User: The target is a stress-response A/B barrel domain-containing protein from Alphaproteobacteria.

Target sequence: MSIKHVVLVEWKDNADEATINDFFNSVSDFVGKIDGVQEVEWGINFTDRAGNFSHAGIVTMDNKETLEKYGPHPLHQAALSIASPILQNIMVVDFVPN

Starting antibody Fv, numbered sequentially along each chain: VH: EVKLQQSGAELVKPGASVKLSCTASGFPRPVYLRHWVKQRPGQGLEWIGRINRDNGETKYDPKFQGKATITVDMYSNIAYLRLTSLTSEDTAVYYCGRFSIAIRDSLWGAGTTVTVSS VL: DIELTQSPSSVPVTLGESVSISCRSSTSVQGFFGYSLLYWFLQRPGQSPQLLIYYASLRASGVSDRFSGSGSGTDFTLRISRVEAGDFGVYYCLQTRNGLLTFGSGTKLEIK

Structure prediction before any mutation:
């Protein structure tokens, strides 16, 4: 029923901590502002098994329809505009937990 | 091979200027920030500043304002450090560095020795 | 302006023993997610510096688990277990919290 939207992020080497923090603050605000977004967790990848992906996040959503609306949502697009100048690569996995 | 290749040693007179170069090669990703660090003989490390290749933006330690100018060639992986009005205090090894986000990883050049002598 | 004070300035150590090195910041270097923007480098004689620890406590890739960092905010410690010949040199802390990088004064680890 619920959806786990898992994101791995690699930043450009010109990324500064303040801009990364602004991005995370923006994404954390989705709870209560984007219908169907239930939880947002973000953290630093503290191991080296994922190469240059230094940050990971999980957005928990109530269903697949929420995921479809999430992509074009104005708040999501605003958060992406903060990240895009410093974003090197992103990897996304969406799954329904058993 | 991933490396930062620095230009050769410089022997210069007081009052002159010098321009040091640092070429990034072999990197799987663009190198957007290039840092410069000074080390006088027997002394510690001093950060001079850095340049962002994407937008040309520089930041300097206040001690180096007016002494150092960092530039980059827009179409190359070459960053430069220009030092002006050289004195004996400028005799040092100058390192070029690439530091990833939050300095999770770093790579340094071998350094360029500048000797200011009459 | 953030100042980093390292102590001691030098420490003689016998191979195989353990040592701790201190770095103190004039103001907090805590960044996002509560991590401290504090780093440790080793410069061996005649070599360029090498990153050991980032975010105060996380080891850089390929760095031995004999190196461990601890502390938060303003007070930080680097511990080196079972010192080997390759560990001798000068250790520097570095902060990036204010967008201007500051190196500490350095701690020389030398053979006793």
């Amino acid at each position: 029923m619920s959806i786990k939207h898992v994101v791995l992020v690699e930043w450009k080497d010109n990324a500064d901590e303040a801009t990364i923090n602004d991005f995370f603050n923006s994404v954390s605000d989705f709870v209560g502002k984007i219908d169907g977004v239930q939880e947002v967790e973000w953290g630093i990848n503290f191991t080296d098994r994922a190469g240059n992906f230094s940050h990971a996040g999980i957005v928990t959503m109530d269903n697949k329809e929420t995921l479809e609306k999430y992509g074009p949502h104005p708040l999501h697009q605003a958060a992406l505009s903060i990240a895009s100048p410093i974003l090197q690569n992103i990897m996304v996995v969406d799954f329904v937990p058993n | 091979e991933v490396k930062l290749q620095q230009s050769g040693a410089e022997l210069v007179k007081p009052g002159a200027s010098v321009k040091l170069s640092c070429t990034a090669s072999g990197f799987p990703r663009p190198v957007y920030l290039r840092h410069w660090v000074k080390q006088r003989p027997g002394q510690g490390l001093e950060w001079i500043g850095r340049i962002n290749r994407d937008n040309g933006e520089t930041k300097y330690d206040p001690k180096f304002q007016g002494k150092a100018t960092i530039t980059v060639d827009m179409y190359s992986n070459i960053a430069y450090l220009r030092l002006t009005s050289l004195t004996s205090e400028d005799t040092a090894v100058y390192y070029c560095g690439r530091f990833s986000i939050a300095i999770r990883d770093s790579l340094w050049g071998a350094g360029t020795t500048v000797t200011v002598s009459s | 302006d953030i100042e980093l004070t390292q102590s001691p300035s030098s420490v003689p150590v016998t191979l195989g023993e353990s040592v701790s090195i201190s770095c103190r910041s004039s103001t907090s270097v805590q960044g996002f997610f509560g991590y401290s923007l504090l780093y440790w480098f080793l410069q061996r004689p005649g070599q360029s510096p090498q990153l050991l620890i980032y975010y105060a406590s996380l080891r850089a890739s390929g760095v031995s688990d004999r190196f461990s960092g601890s502390g938060s905010g303003t007070d930080f410690t680097l511990r080196i277990s079972r010192v080997e010949a390759g560990d001798f040199g000068v250790y520097y802390c570095l902060q990036t919290r204010n967008g201007l990088l500051t190196f500490g004064s350095g701690t020389k680890l030398e053979i006793k």

Model: Every structure and binding effect here is a computed prediction, not a measurement.

User: The first mutant pairs heavy-chain P28K with light-chain F33M. Pro28 has no steady target contact, while Phe33, in CDR-L1, rests on the target's Trp42. Is it predicted to be a stronger partner than the starting design?

Model: Yes, a stronger one, and it becomes the incumbent. Met33 keeps Trp42, adds the target's helix residues Glu17, Ile20 and Asn21, and hydrogen-bonds to Glu17 through its backbone. Lys28 makes no steady contact. Methionine's flexibility may help, though this pair cannot separate the replacements.

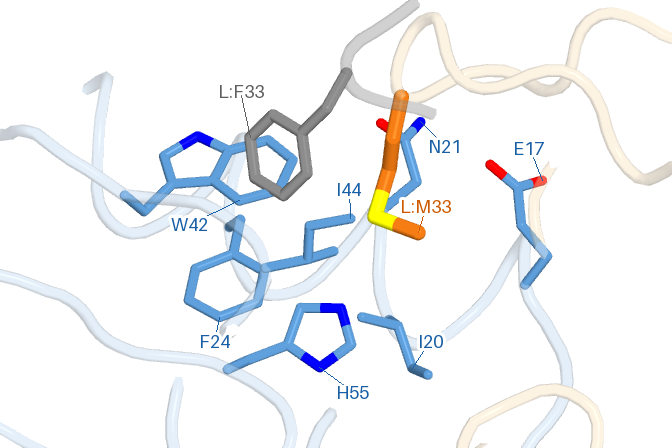
Light-chain F33M near the target's Glu17, Ile20 and Trp42, with the old side chain gray, the new one orange and target residues blue. These views use one predicted model apiece and draw its polar contacts as dashes; a bond that most other predictions lack is treated as absent in the text.

User: Next come heavy-chain P30Q and light-chain G31D. Pro30 grazes the target's Asp13, and Gly31 its Glu17. Stronger or weaker than the incumbent?

Model: Much weaker in the prediction, with no reliable pose. Asp31 might repel Glu17, or losing proline might loosen CDR-H1.

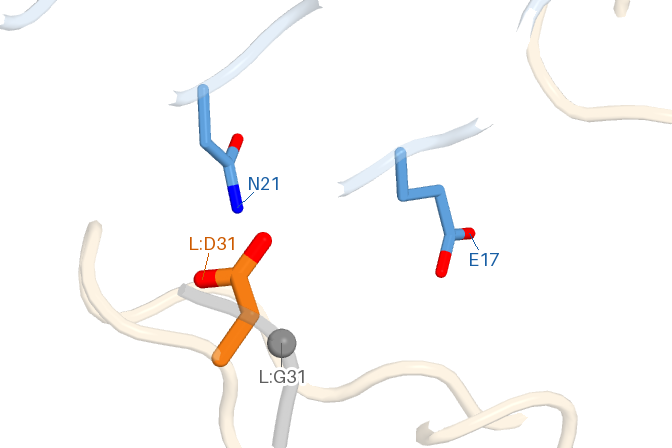
Light-chain G31D with the target's Glu17 and Asn21.

User: Heavy-chain Tyr32, in CDR-H1, lies against the target's Lys12 and Asn14 and makes a backbone hydrogen bond to Asp13. Heavy-chain Phe99 has no steady contact. Gain, loss or no change from Y32H with F99Y?

Model: A large predicted loss. The antibody cannot be placed with confidence. Histidine's smaller ring may cover that target loop poorly, but F99Y could also contribute.

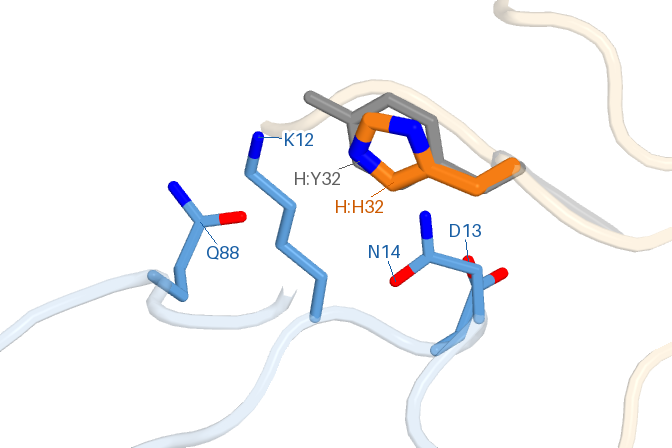
Heavy-chain Y32H with the target's Lys12, Asp13 and Asn14.

User: Light-chain M33F restores phenylalanine where methionine touches the target's Glu17, Ile20, Asn21 and Trp42. Enhancing, neutral or detrimental?

Model: Detrimental to predicted affinity. Phe33 touches only Phe24 and Trp42, and neighboring Phe32 loses its contact with the target's Ala18 and its backbone bond to Glu17. Since heavy-chain Lys28 remains, this isolates methionine's benefit, probably a more adaptable fit between helix and strand.

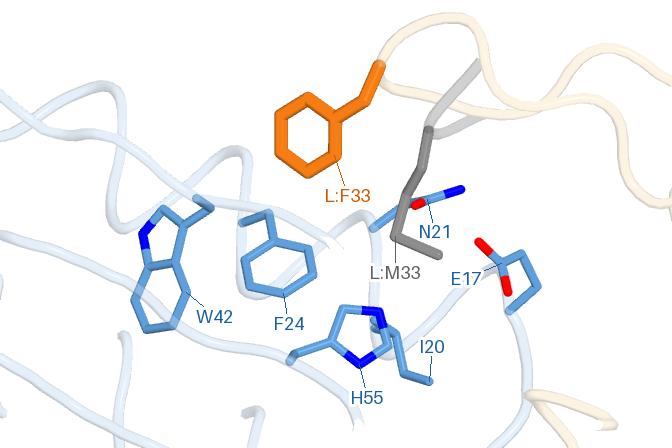
Light-chain M33F with the target's Ile20, Phe24 and Trp42.

User: Does heavy-chain Y32D alone, replacing the ring beside the target's Lys12 to Asn14, make a stronger partner?

Model: No, a far weaker one, as modelled. Asp32 retains only Asn14. Heavy-chain Leu33 loses its backbone bond to Asp13, and heavy-chain Arg104 leaves the target's Ser54. Tyrosine's broad ring probably seats this loop, whereas aspartate is short and brings negative charge near Asp13.

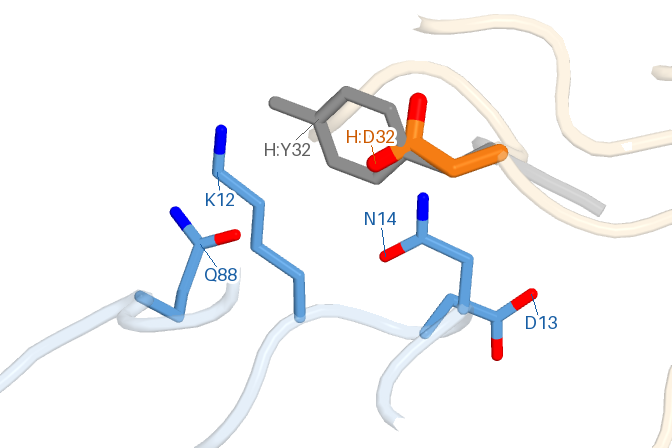
Heavy-chain Y32D with the target's Lys12, Asp13 and Asn14.

User: Light-chain G31Q replaces the glycine that brushes the target's Glu17. Stronger or weaker?

Model: Far stronger by prediction, making this the incumbent. Gln31 itself has no steady target contact. However, light-chain Gln30 now packs and hydrogen-bonds with Glu17, and heavy-chain Ala102 meets the target's Ala15. Light-chain Phe32 gives up Ala18 and its backbone bond to Glu17, and heavy-chain Ser100 stops packing against Asp13. Replacing flexible glycine may settle CDR-L1 into a better shape.

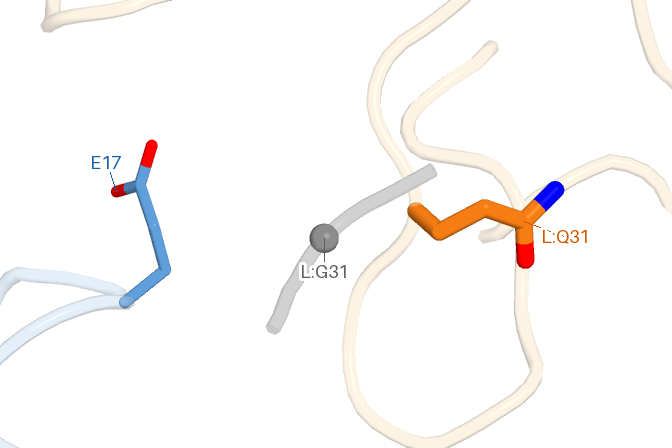
Light-chain G31Q with the target's Glu17.

User: Heavy-chain Arg98, in CDR-H3, packs against the target's Asp13 and forms a salt bridge with it. Gain, loss or no change from R98H?

Model: A predicted loss. His98 still touches Asp13, but a hydrogen bond replaces the salt bridge. Heavy-chain Asp54 also loses its bridge to the target's Lys12, and Ala102 leaves Ala15. Shorter, mostly neutral histidine is probably a poorer match for the carboxylate.

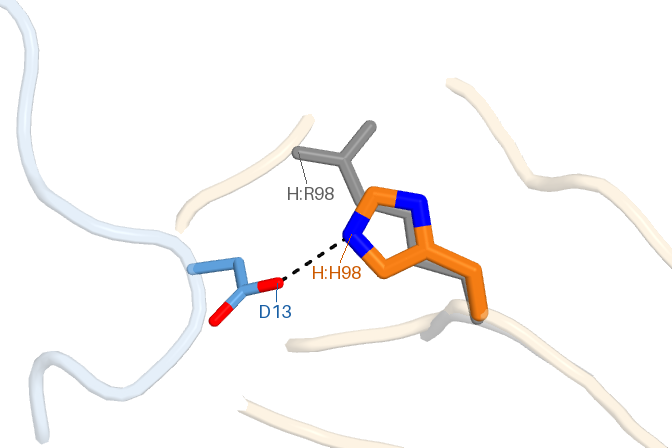
Heavy-chain R98H with the target's Asp13.

User: Light-chain Phe32 now touches the target's Glu17, Ile20, Asn21, Ile44 and His55, while Met33 touches Ile20, Phe24, Trp42, Ile44 and His55. How would you classify F32Y with M33L?

Model: Detrimental, in the model. Tyr32 hydrogen-bonds to His55 but loses Asn21, and Leu33 keeps only Trp42 and Ile44. Light-chain Ser61 gains a bond to the target's Asp48, while heavy-chain Ala102 leaves Ala15. The new bonds apparently cannot offset poorer packing, though neither replacement is isolated.

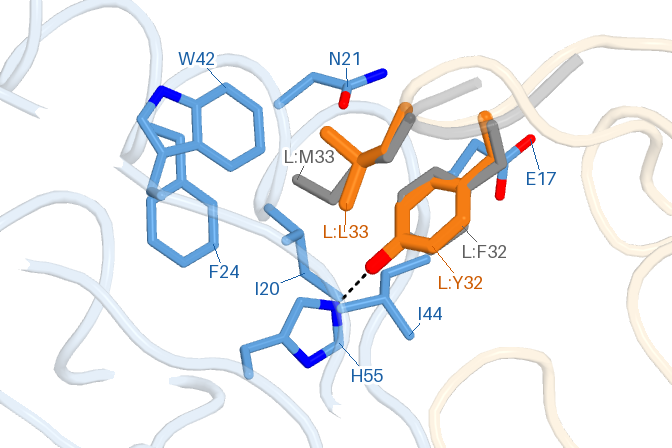
Light-chain F32Y and M33L with the target's Ile20, Trp42, Ile44 and His55.

User: Heavy-chain Y32H, at the target's Lys12 to Asn14 loop, now joins light-chain M33I, in the patch around Trp42. A stronger partner?

Model: No, a much weaker one is predicted, without a dependable pose. Histidine may underfill one site, and branched isoleucine may lack methionine's reach at the other.

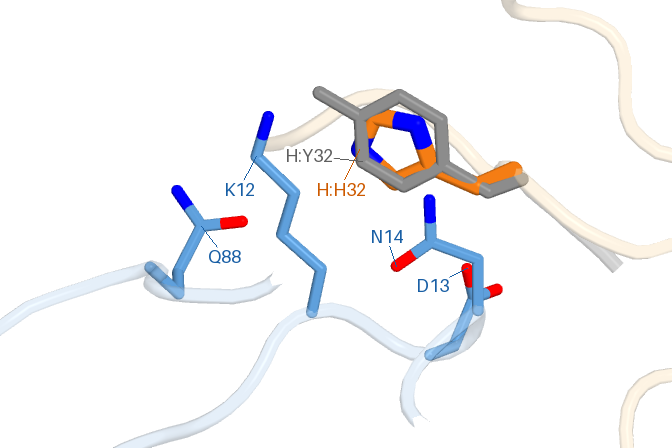
Heavy-chain Y32H beside the target's Lys12, Asp13 and Asn14.

User: Heavy-chain Y32E changes that same tyrosine, and light-chain Y35M replaces a ring resting on the target's Ile44. Stronger or weaker?

Model: Far weaker, computationally, and the pose is uncertain. Glutamate removes the ring and adds acid near Asp13, as aspartate does, but Y35M's share is unknown.

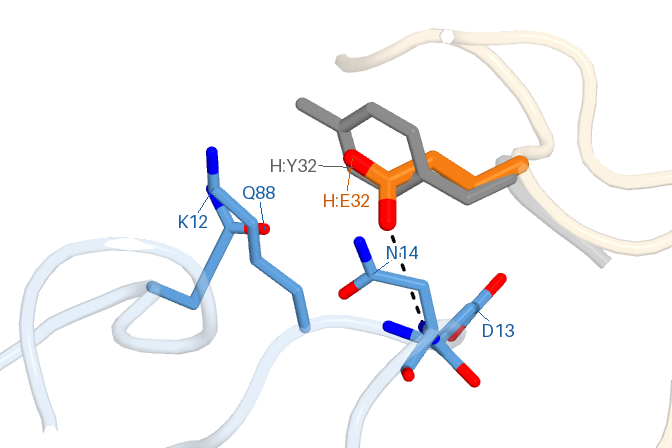
Heavy-chain Y32E with the target's Lys12, Asp13 and Asn14.

User: Heavy-chain Ser100 hydrogen-bonds to the backbone of the target's Asp13, and light-chain Tyr55, in CDR-L2, touches Ile44. Gain, loss or no change from S100L with Y55W?

Model: A large predicted loss, with no trustworthy placement. Leucine lacks serine's hydroxyl, and either larger side chain could crowd the interface.

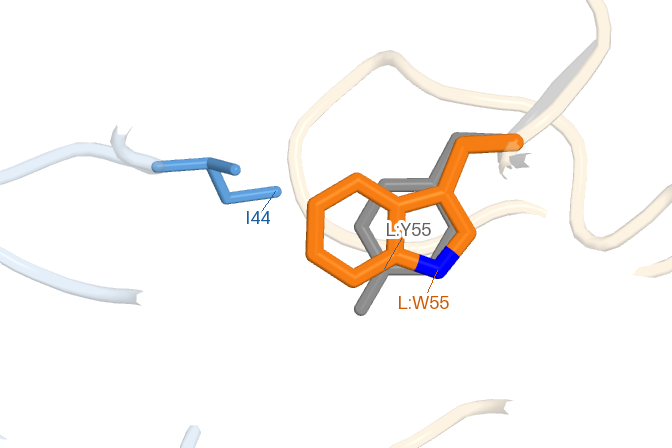
Light-chain Y55W with the target's Ile44.

User: Light-chain Leu37 only just reaches the target's Glu17. Is L37M enhancing, neutral or detrimental?

Model: Neutral for predicted affinity, so the incumbent stays. Met37 packs against Glu17, and heavy-chain Ser100 against Asp13. Extra nonpolar contact with a charged residue probably offers little.

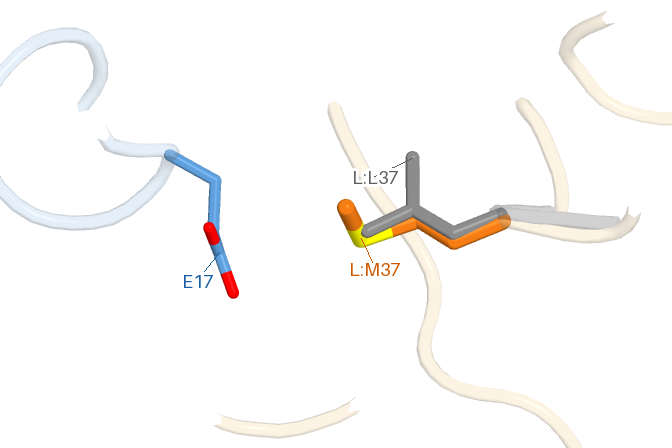
Light-chain L37M with the target's Glu17.

User: Light-chain Ser61 skims the target's Asp48. Does S61H give a stronger partner?

Model: No, a roughly equivalent one in the model, and it is not kept. His61 hydrogen-bonds to Asp48, but a bond at the interface's edge may merely replace one to water.

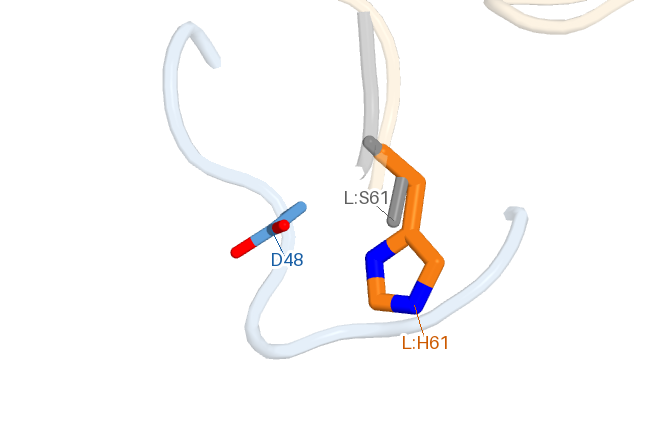
Light-chain S61H with the target's Asp48.

User: Heavy-chain Ile101, in CDR-H3, lies against the target's Asp16 and Glu17. Is I101L stronger or weaker?

Model: Weaker, by prediction. Leu101 keeps only Glu17. Heavy-chain Ala102 moves from the target's Ala15 to Trp11, Ser100 packs against Asp13, and light-chain Gln30 stops packing against Glu17. Isoleucine's branching near the backbone may hold the loop in a better shape.

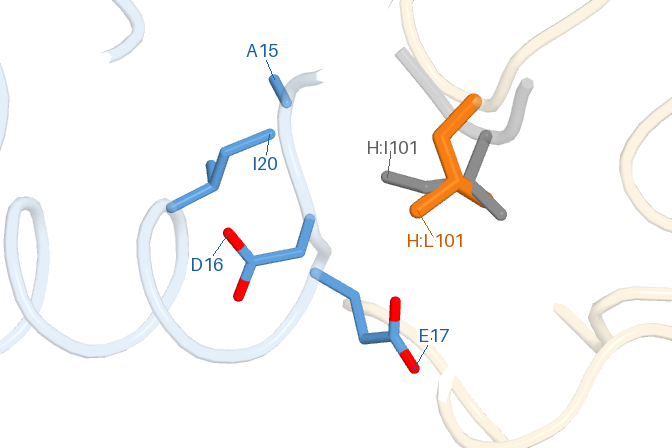
Heavy-chain I101L with the target's Ala15, Asp16 and Glu17.

User: Heavy-chain Leu33 touches the target's Asp13 and Asn14, with a backbone bond to Asp13. Heavy-chain Arg104 touches Ser54 and hydrogen-bonds to the backbone of Asn45, Thr47 and Gly51. Gain, loss or no change from L33H with R104N?

Model: A large predicted loss. His33 keeps the backbone bond and Asn14, but Asn104 has no steady contact. Heavy-chain Asn52 loses packing and Asp54 a hydrogen bond at Asn14, while light-chain Gln30 loses its bond to Glu17. Asparagine is probably too short to replace arginine, though L33H may also contribute.

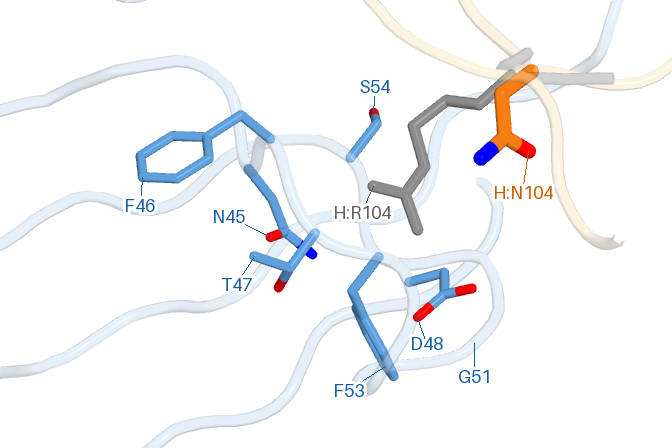
Heavy-chain R104N with the target's Asn45, Thr47, Gly51 and Ser54.

User: Which design is best overall?

Model: The one carrying heavy-chain P28K and light-chain G31Q and F33M. It has a confident modelled interface and is predicted to bind far better than the start.

Final sequences: VH: EVKLQQSGAELVKPGASVKLSCTASGFKRPVYLRHWVKQRPGQGLEWIGRINRDNGETKYDPKFQGKATITVDMYSNIAYLRLTSLTSEDTAVYYCGRFSIAIRDSLWGAGTTVTVSS VL: DIELTQSPSSVPVTLGESVSISCRSSTSVQQFMGYSLLYWFLQRPGQSPQLLIYYASLRASGVSDRFSGSGSGTDFTLRISRVEAGDFGVYYCLQTRNGLLTFGSGTKLEIK

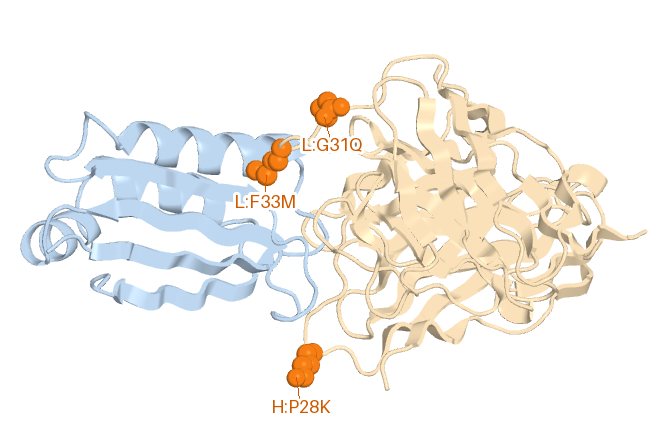
The final complex, with the target pale blue, the binder pale orange and side chains differing from the start as orange spheres.

User: What does this target want from a binder?

Model: The predictions favor surrounding its Lys12 to Asn14 loop with a broad aromatic ring, heavy-chain Tyr32, and complementary charges, heavy-chain Arg98 for Asp13 and Asp54 for Lys12. They prefer heavy-chain Ile101 to leucine beside the target's Asp16 and Glu17. Paired replacements tentatively support small, polar Ser100 and long Arg104 on the heavy chain.

The target's largely hydrophobic patch around Ile20, Phe24, Trp42 and Ile44 favors flexible light-chain Met33 beside Phe32. Glutamine beats glycine at light-chain 31, apparently through loop shape.

The predictions argue against replacing heavy-chain Tyr32 with acidic or smaller residues, giving up Arg98's charge, or putting a rigid or branched side chain at light-chain 33. Extra contacts from light-chain 37 or 61 bring no clear benefit.